Researcher: The target is a YigZ family protein from a Christensenellaceae bacterium, possibly a single domain of it: MQSNNAVKPYITILNSSAEEYIIQKSRFIGYAMPCNTEEEALSFIESKRKEHAQATHNCYAYVIGANAGIMRYSDDGEPQGTAGLPMMGVLQAKNLVNLCVVVTRYFGGILLGAGGLVRAYSRGCTLAVDSAKIITMQLCRRMVFDVPYPNWDRLKYFFNQDDRIILENEEYAAQVTAGILVKEEDAEAVLEAVQSLINDTPDYILSDSFVHYWSST

The starting design is a 91-residue minibinder: HELTEEEEEDDEILYAANQWILRQLRRAIRVARTGESDGGSTARLSIDEDGNYVIRLTNPEGNENPITISPETLAARAEPSAEYEQRKAQQ

Predicted complex (target, then binder):
Amino acid sequence: MQSNNAVKPYITILNSSAEEYIIQKSRFIGYAMPCNTEEEALSFIESKRKEHAQATHNCYAYVIGANAGIMRYSDDGEPQGTAGLPMMGVLQAKNLVNLCVVVTRYFGGILLGAGGLVRAYSRGCTLAVDSAKIITMQLCRRMVFDVPYPNWDRLKYFFNQDDRIILENEEYAAQVTAGILVKEEDAEAVLEAVQSLINDTPDYILSDSFVHYWSST
Amino acid sequence: HELTEEEEEDDEILYAANQWILRQLRRAIRVARTGESDGGSTARLSIDEDGNYVIRLTNPEGNENPITISPETLAARAEPSAEYEQRKAQQ
């Protein structure tokens, strides 16, 4: 009996990032980092607080885990609900999980007011996560095909036009070795389409299921 | 002034973020009024010693995620949301 441990798709960021936003002489520096544990998020926050010990505020928001997530934020001395909470709102609006965002503020001498703070921290957070490249993580499989040259042009065209397929590599030798990435739910249908297209059963290796990002462009 | 595409995107995200916060507040009020949890998740509203609203979100696995917001900050969110809605209605 197969285990039903299917991982549900979730949206996160691919990279760490740093983005600066200046308004009314205040400088906001947004940092985003992918993380899978609260310990990783807290370590990142501490590193930014040490790096920016002289900053007026080091506010944060993080979400760990899909569905049953842990959501934590801090306004770090800003008025309650004007900094970390707007940042959490951005993460929730974008359905982001498994990341931490820190927005560091150097006060510029001009008060922004509660509405201005909400907007500035929302903007700092948004810049950071967008720069970190938002991606969908989901259950995938890889297929590696060993294809005779007479079949390759048709197969390559199919791999490049079909939205279910990412052609990851191709190597030319006695035959073409091609690797593709597909979503778990599409693997059987894609294999069947390949068999139909070349009117034969291809030489292939199919990986076990694994979690991998799928570009949401 | 017309908004740039970038400014329009920012307004949409700010509005959506604010709506998420208001949904949690409405959940907490509904639970307080009816006494019933929402499908294994719950939200509780309280007022802390500084007068802030505290919404405690509990997921089905029992993790509690508190949200704290001052009445002033909550009220400050209302005007931008109404302006966004009015602008979209005029387009």

How does it sit?

Modeller: The binder's first helix lies across two target helices. Its E6 and D10 form salt bridges with target R123, and D11 with target R119, while I13, A17, W20 and I21 pack along the target helix spanning L85 to K94. The binder's third strand, including N65, I67 and T68, runs beside target I70 to Y73, and T73 in its second helix meets the target loop from Q80 to T82. All structures and effects here are computed, not measured by experiment.

Researcher: Taking this as the reference, what does Y53F in the second strand do?

Modeller: Predicted affinity is higher, and the mutant becomes the reference. Neither ring makes lasting contact with the target, so the interface offers no explanation. Losing the hydroxyl may suit the binder's own packing.

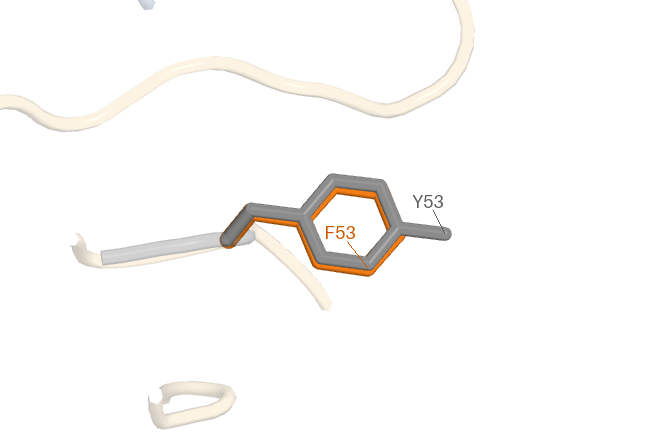
Y53F is shown with the old side chain gray and the new one orange; target residues, blue in these close-ups, are too distant to appear. Dashes in these pictures mark polar contacts in a single prediction; the text counts only contacts that most of the models share.

Researcher: And P66D, in the third strand?

Modeller: The calculation favors it, so D66 is carried forward. Both residues only graze target Y73. Proline restricts the backbone and lacks an amide hydrogen, so replacing it might help this strand settle against the target.

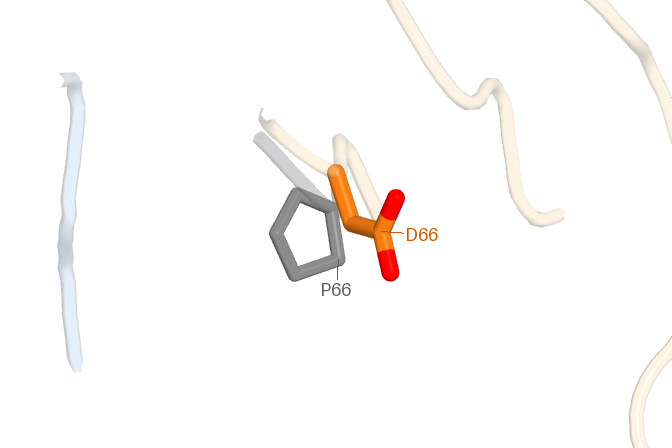
P66D is shown, with no target residue near enough to draw.

Researcher: What about W20Y in the first helix?

Modeller: It is expected to reduce affinity sharply, so W20 stays. Tryptophan packs against target M71, M88 and Q92, whereas tyrosine retains only Q92. The smaller ring probably cannot cover the nonpolar methionines. Binder N59 also loses its hydrogen bond to the backbone of target A68, though binder I69 gains contact with target G81.

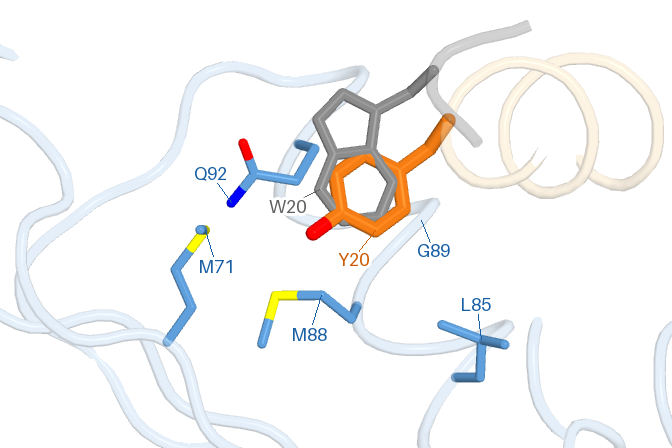
W20Y is shown beside target M71, L85, M88, G89 and Q92.

Researcher: How does D66Y fare?

Modeller: It ranks far lower and is dropped. The calculation finds no reliable binding arrangement, leaving no new contacts to compare with aspartate's faint brush against target Y73. Evidently, removing the proline is not enough, and the replacement matters.

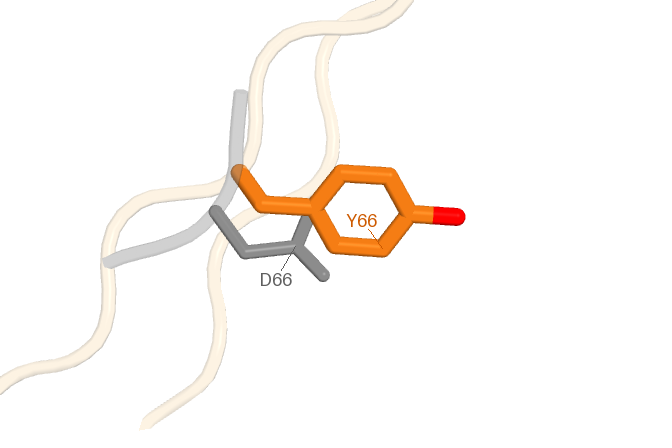
D66Y is laid onto the earlier design's pose, with no target residue close enough to draw.

Researcher: What happens with A17L in the first helix?

Modeller: The predicted effect is strongly negative, and alanine remains. A17 rests on target G89, while leucine contacts target L85 and P86 instead. Glycine has no side chain and lets a partner helix come very close, so I infer that leucine is too bulky for that fit.

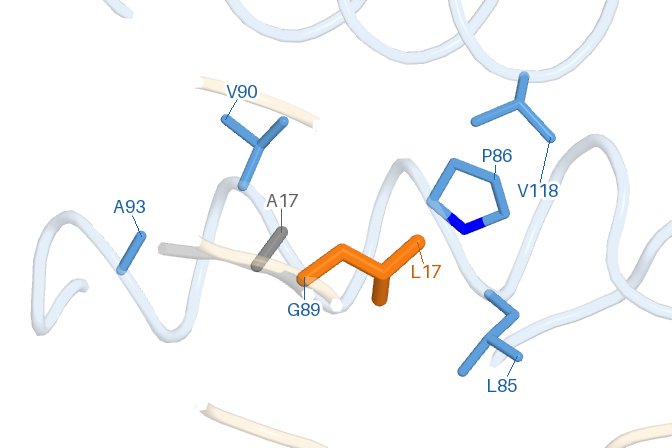
A17L is shown with target L85, P86, G89, V90, A93 and V118.

Researcher: And its neighbor, with A16N?

Modeller: Predicted affinity is much lower, so the reference stands. Alanine has only marginal contact with target A93, and the mutant cannot be placed on the target with confidence. Asparagine is a poorer helix former, which may matter in a helix carrying so much of the interface.

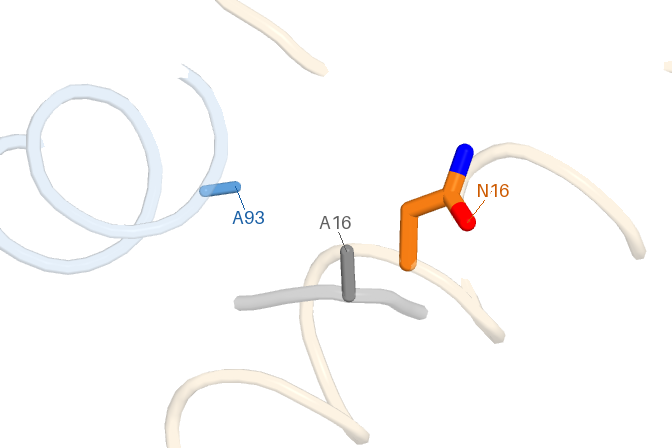
A16N is overlaid on the earlier design's pose, near target A93.

Researcher: What about T4S near the amino terminus, together with P80F in the second helix?

Modeller: The pair is expected to enhance affinity, and both join the reference. Position 4 stays clear of the target, F80 only skims target R119 as proline does, and binder T73 loses its packing on target T82. These contacts do not explain the gain. Removing a proline could steady the helix, but neither mutation can be credited alone.

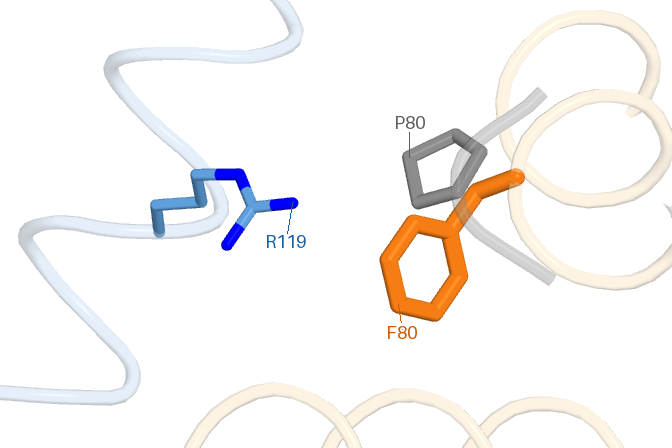
P80F is shown near target R119.

Researcher: What does A16E do?

Modeller: Predicted affinity is essentially unchanged, so A16 is retained. Glutamate hardly reaches target A93, just like alanine, while binder L14 picks up target V118. Position 16 therefore has room for a larger polar residue. Glutamate suits helices better than asparagine does, which could account for their different outcomes.

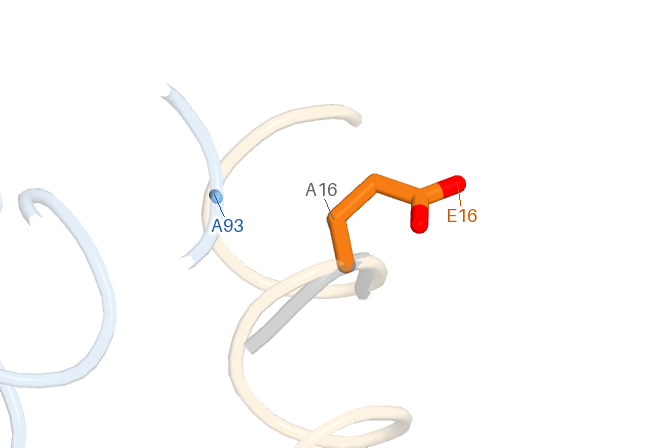
A16E is shown near target A93.

Researcher: And S70D in a loop, combined with R77Q in the second helix?

Modeller: The mutant ranks about level, and neither mutation is kept. Position 70 has only light contact with target Q80 either way. Arginine grazes target G81, L85, P86 and V118, and the shorter glutamine just G81 and V118, while binder F80 settles onto target R119. Little firm contact is at stake at the mutated positions.

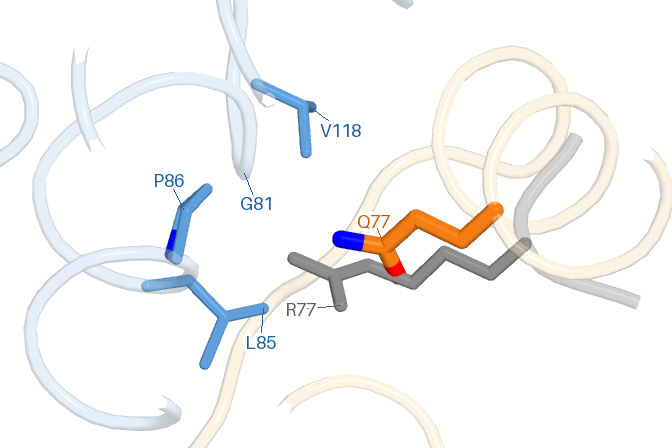
R77Q is shown with target G81, L85, P86 and V118.

Researcher: How do E6N, E64D and F80L fare together?

Modeller: They are disfavored by the calculation and set aside. E6 packs against target R123 and forms a salt bridge with it, whereas neutral asparagine scarcely meets it. Binder E9 also comes near the like-charged target D130. D64 preserves the backbone hydrogen bond to target R72, and L80 packs on target V118. The lost salt bridge is a plausible cause, though it is not isolated.

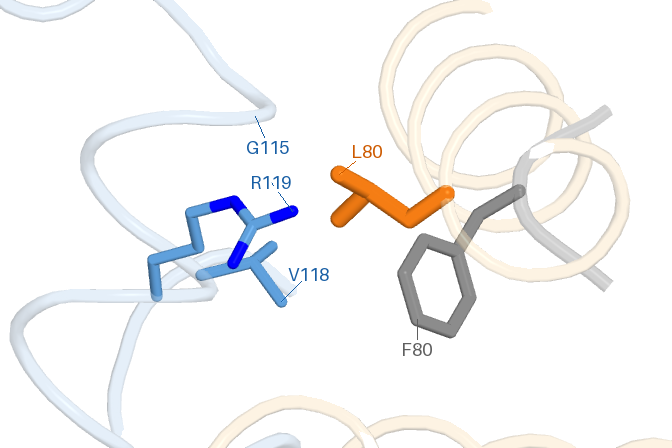
F80L is shown with target G115, V118 and R119.

Researcher: What about A17Y with N65I?

Modeller: The predicted effect is severely negative, so both are discarded. No dependable pose emerges. In the reference, A17 sits against target G89, while N65 packs on target I70 and M71 and hydrogen bonds to R72 and the backbones of G69 and M71. Crowding by tyrosine would fit the A17L result, but isoleucine, which cannot make those side-chain bonds, may contribute.

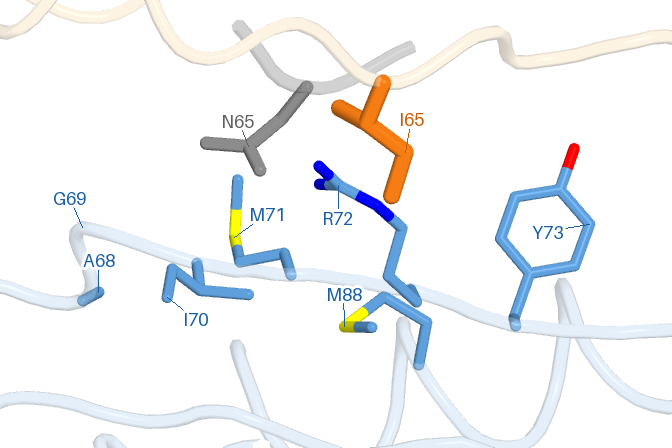
N65I is shown with target A68, G69, I70, M71, R72, Y73 and M88.

Researcher: And L25F, N65L and R77Y in one mutant?

Modeller: It ranks higher and becomes the reference. L65 trades asparagine's hydrogen bonds for packing on target M71 and Y73, both good partners for a nonpolar side chain. Y77 hydrogen bonds to the backbone of target G81 and packs on V118, where arginine's contact is faint. Position 25 has no persistent target contact either way.

Elsewhere, binder A17 adds target V90, and binder T68 and I69 engage target G81, although W20 lets go of target M71. The credit belongs to the combination, but N65's hydrogen bonds appear dispensable.

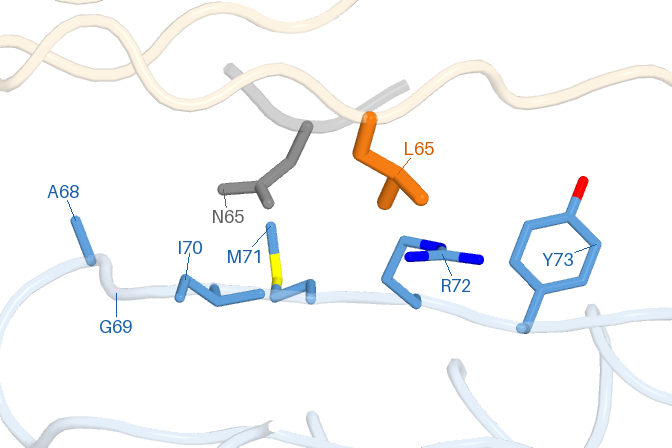
N65L is shown with target A68, G69, I70, M71, R72 and Y73.

Researcher: What if L65N, Y77R and F80P restore those starting residues?

Modeller: Predicted affinity is lower, so L65, Y77 and F80 remain. N65 regains its hydrogen bonds but loses target Y73, and P80 gives up the packing on target R119. Binder A17 loses target V90, and binder N59 and T68 lose hydrogen bonds to target G69 and G81, respectively.

R77 here keeps both the bond to target G81 and the packing on V118, so those do not require tyrosine. That points toward positions 65 and 80, without separating them.

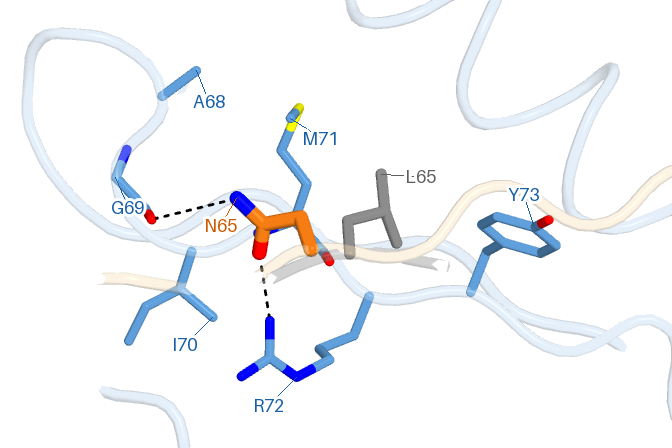
L65N is shown with target A68, G69, I70, M71, R72 and Y73.

Researcher: What does E2H do?

Modeller: The predicted effect is neutral, and E2 stays. Neither side chain in this terminal loop engages the target. Binder A76 loses contact with target A114 at no evident cost.

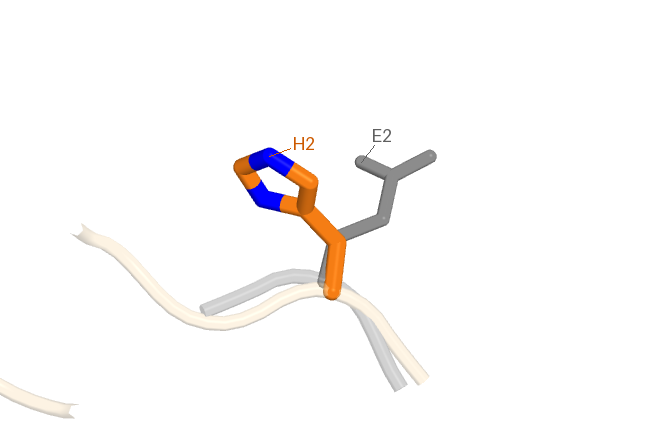
E2H is shown, with no target residue within drawing range.

Researcher: And A16E on the current reference?

Modeller: It again ranks about the same and is not adopted. Both residues just brush target A93, and binder N59 stops packing on target A68. Glutamate seems tolerated here without adding a useful interaction.

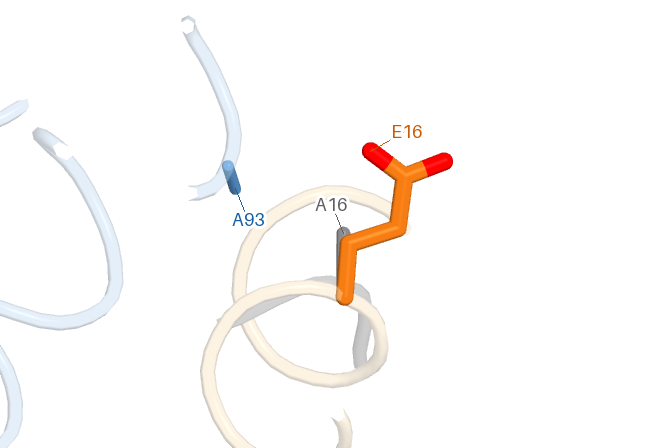
A16E is shown beside target A93.

Researcher: What about T68I in the third strand?

Modeller: The calculation shows no real preference, so T68 remains. Both residues pack on target Q80 and use their backbone to hydrogen bond with target Y73 and G81. Those bonds need no hydroxyl, and both side chains are beta-branched and suit a strand. Binder D66 gains a backbone bond to target Y73, while N59 loses its packing on target A68.

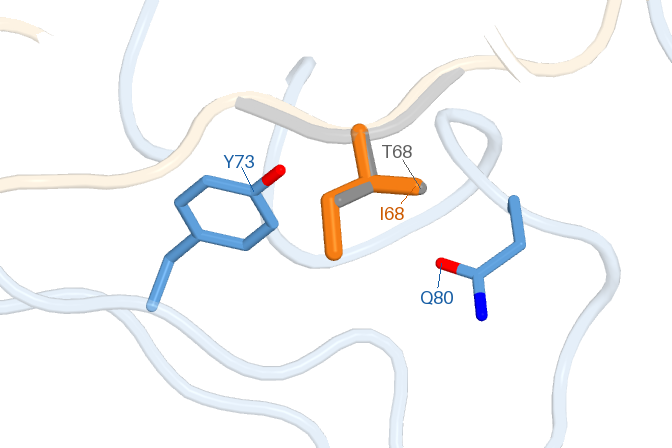
T68I is shown with target Y73 and Q80.

Researcher: And T68I along with T73V and Y77M?

Modeller: Predicted affinity is about equal, and the reference holds. V73 and M77 lose hydrogen bonds to the backbones of target Q80 and G81, respectively, but V73 still packs on target G81 and T82, and M77 on V118. I68 loses its bond to target G81, while binder D66 gains one to target Y73. Binder N59, A76 and F80 also shed some packing. The retained nonpolar contacts may matter more than the lost hydrogen bonds.

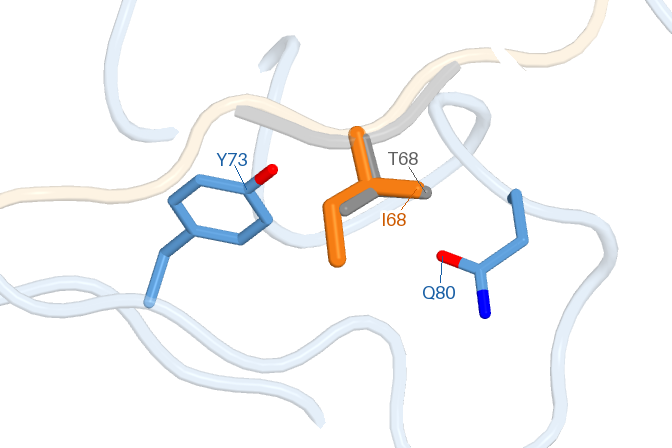
T68I is shown beside target Y73 and Q80.

Researcher: How do A17R, I21L and E61D do together?

Modeller: They are expected to reduce affinity and are left out. R17 keeps target G89 but exchanges V90 for L85, bringing a charge to a largely nonpolar surface. L21 loses isoleucine's packing on target L85. D61 still grazes target N67 but no longer A68, and binder N59 and E72 lose packing on target A68 and A114, respectively. Either helix mutation could be responsible.

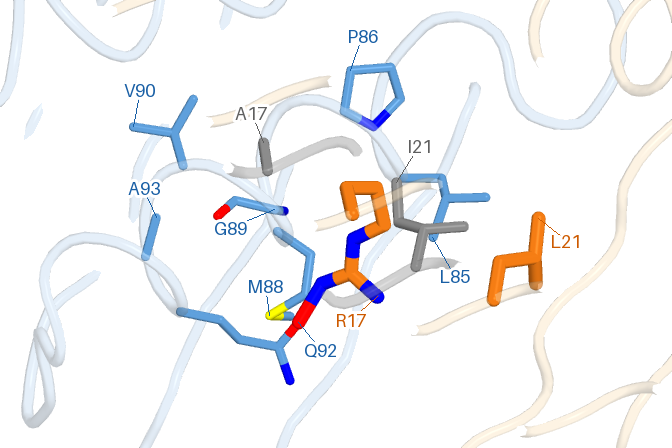
A17R and I21L are shown with target L85, P86, M88, G89, V90, Q92 and A93.

Researcher: Which design is best overall?

Modeller: The one carrying T4S, L25F, Y53F, N65L, P66D, R77Y and P80F. It ranks far higher than the start and has a confidently predicted interface. Its sequence is: HELSEEEEEDDEILYAANQWILRQFRRAIRVARTGESDGGSTARLSIDEDGNFVIRLTNPEGNELDITISPETLAAYAEFSAEYEQRKAQQ

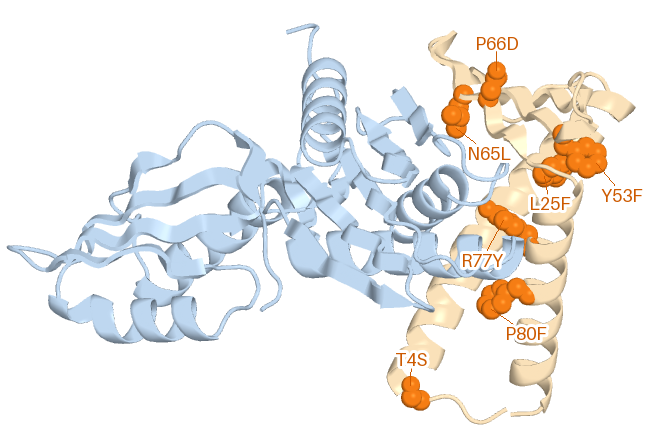
The final complex is shown with the target pale blue, the binder pale orange and side chains that differ from the start as orange spheres.

Researcher: So what does this target want from a binder?

Modeller: The predictions favor a closely fitted first helix, with small A17 against target G89 and V90, broad W20 over target M88 and Q92, and I13 and I21 packing on either side of A17. Acidic residues at binder positions 6, 10 and 11 complement target R123 and R119, although none is tested alone.

Along the third strand, the favored design combines backbone hydrogen bonds from binder position 68 with nonpolar L65, I67 and I69 against target M71, Y73 and L85. In the second helix, binder positions 73, 77 and 80 cover target T82, V118 and R119. Support for L65, Y77 and F80 comes only from combinations, and the side-chain hydrogen bonds at 73 and 77 appear optional. F53 and D66 are each favored despite little or no target contact.

The predictions argue against larger residues at binder position 17, tyrosine at 20 or 66, and asparagine at 16. Less certainly, they discourage removing the charge at 6 or replacing the isoleucine at 21.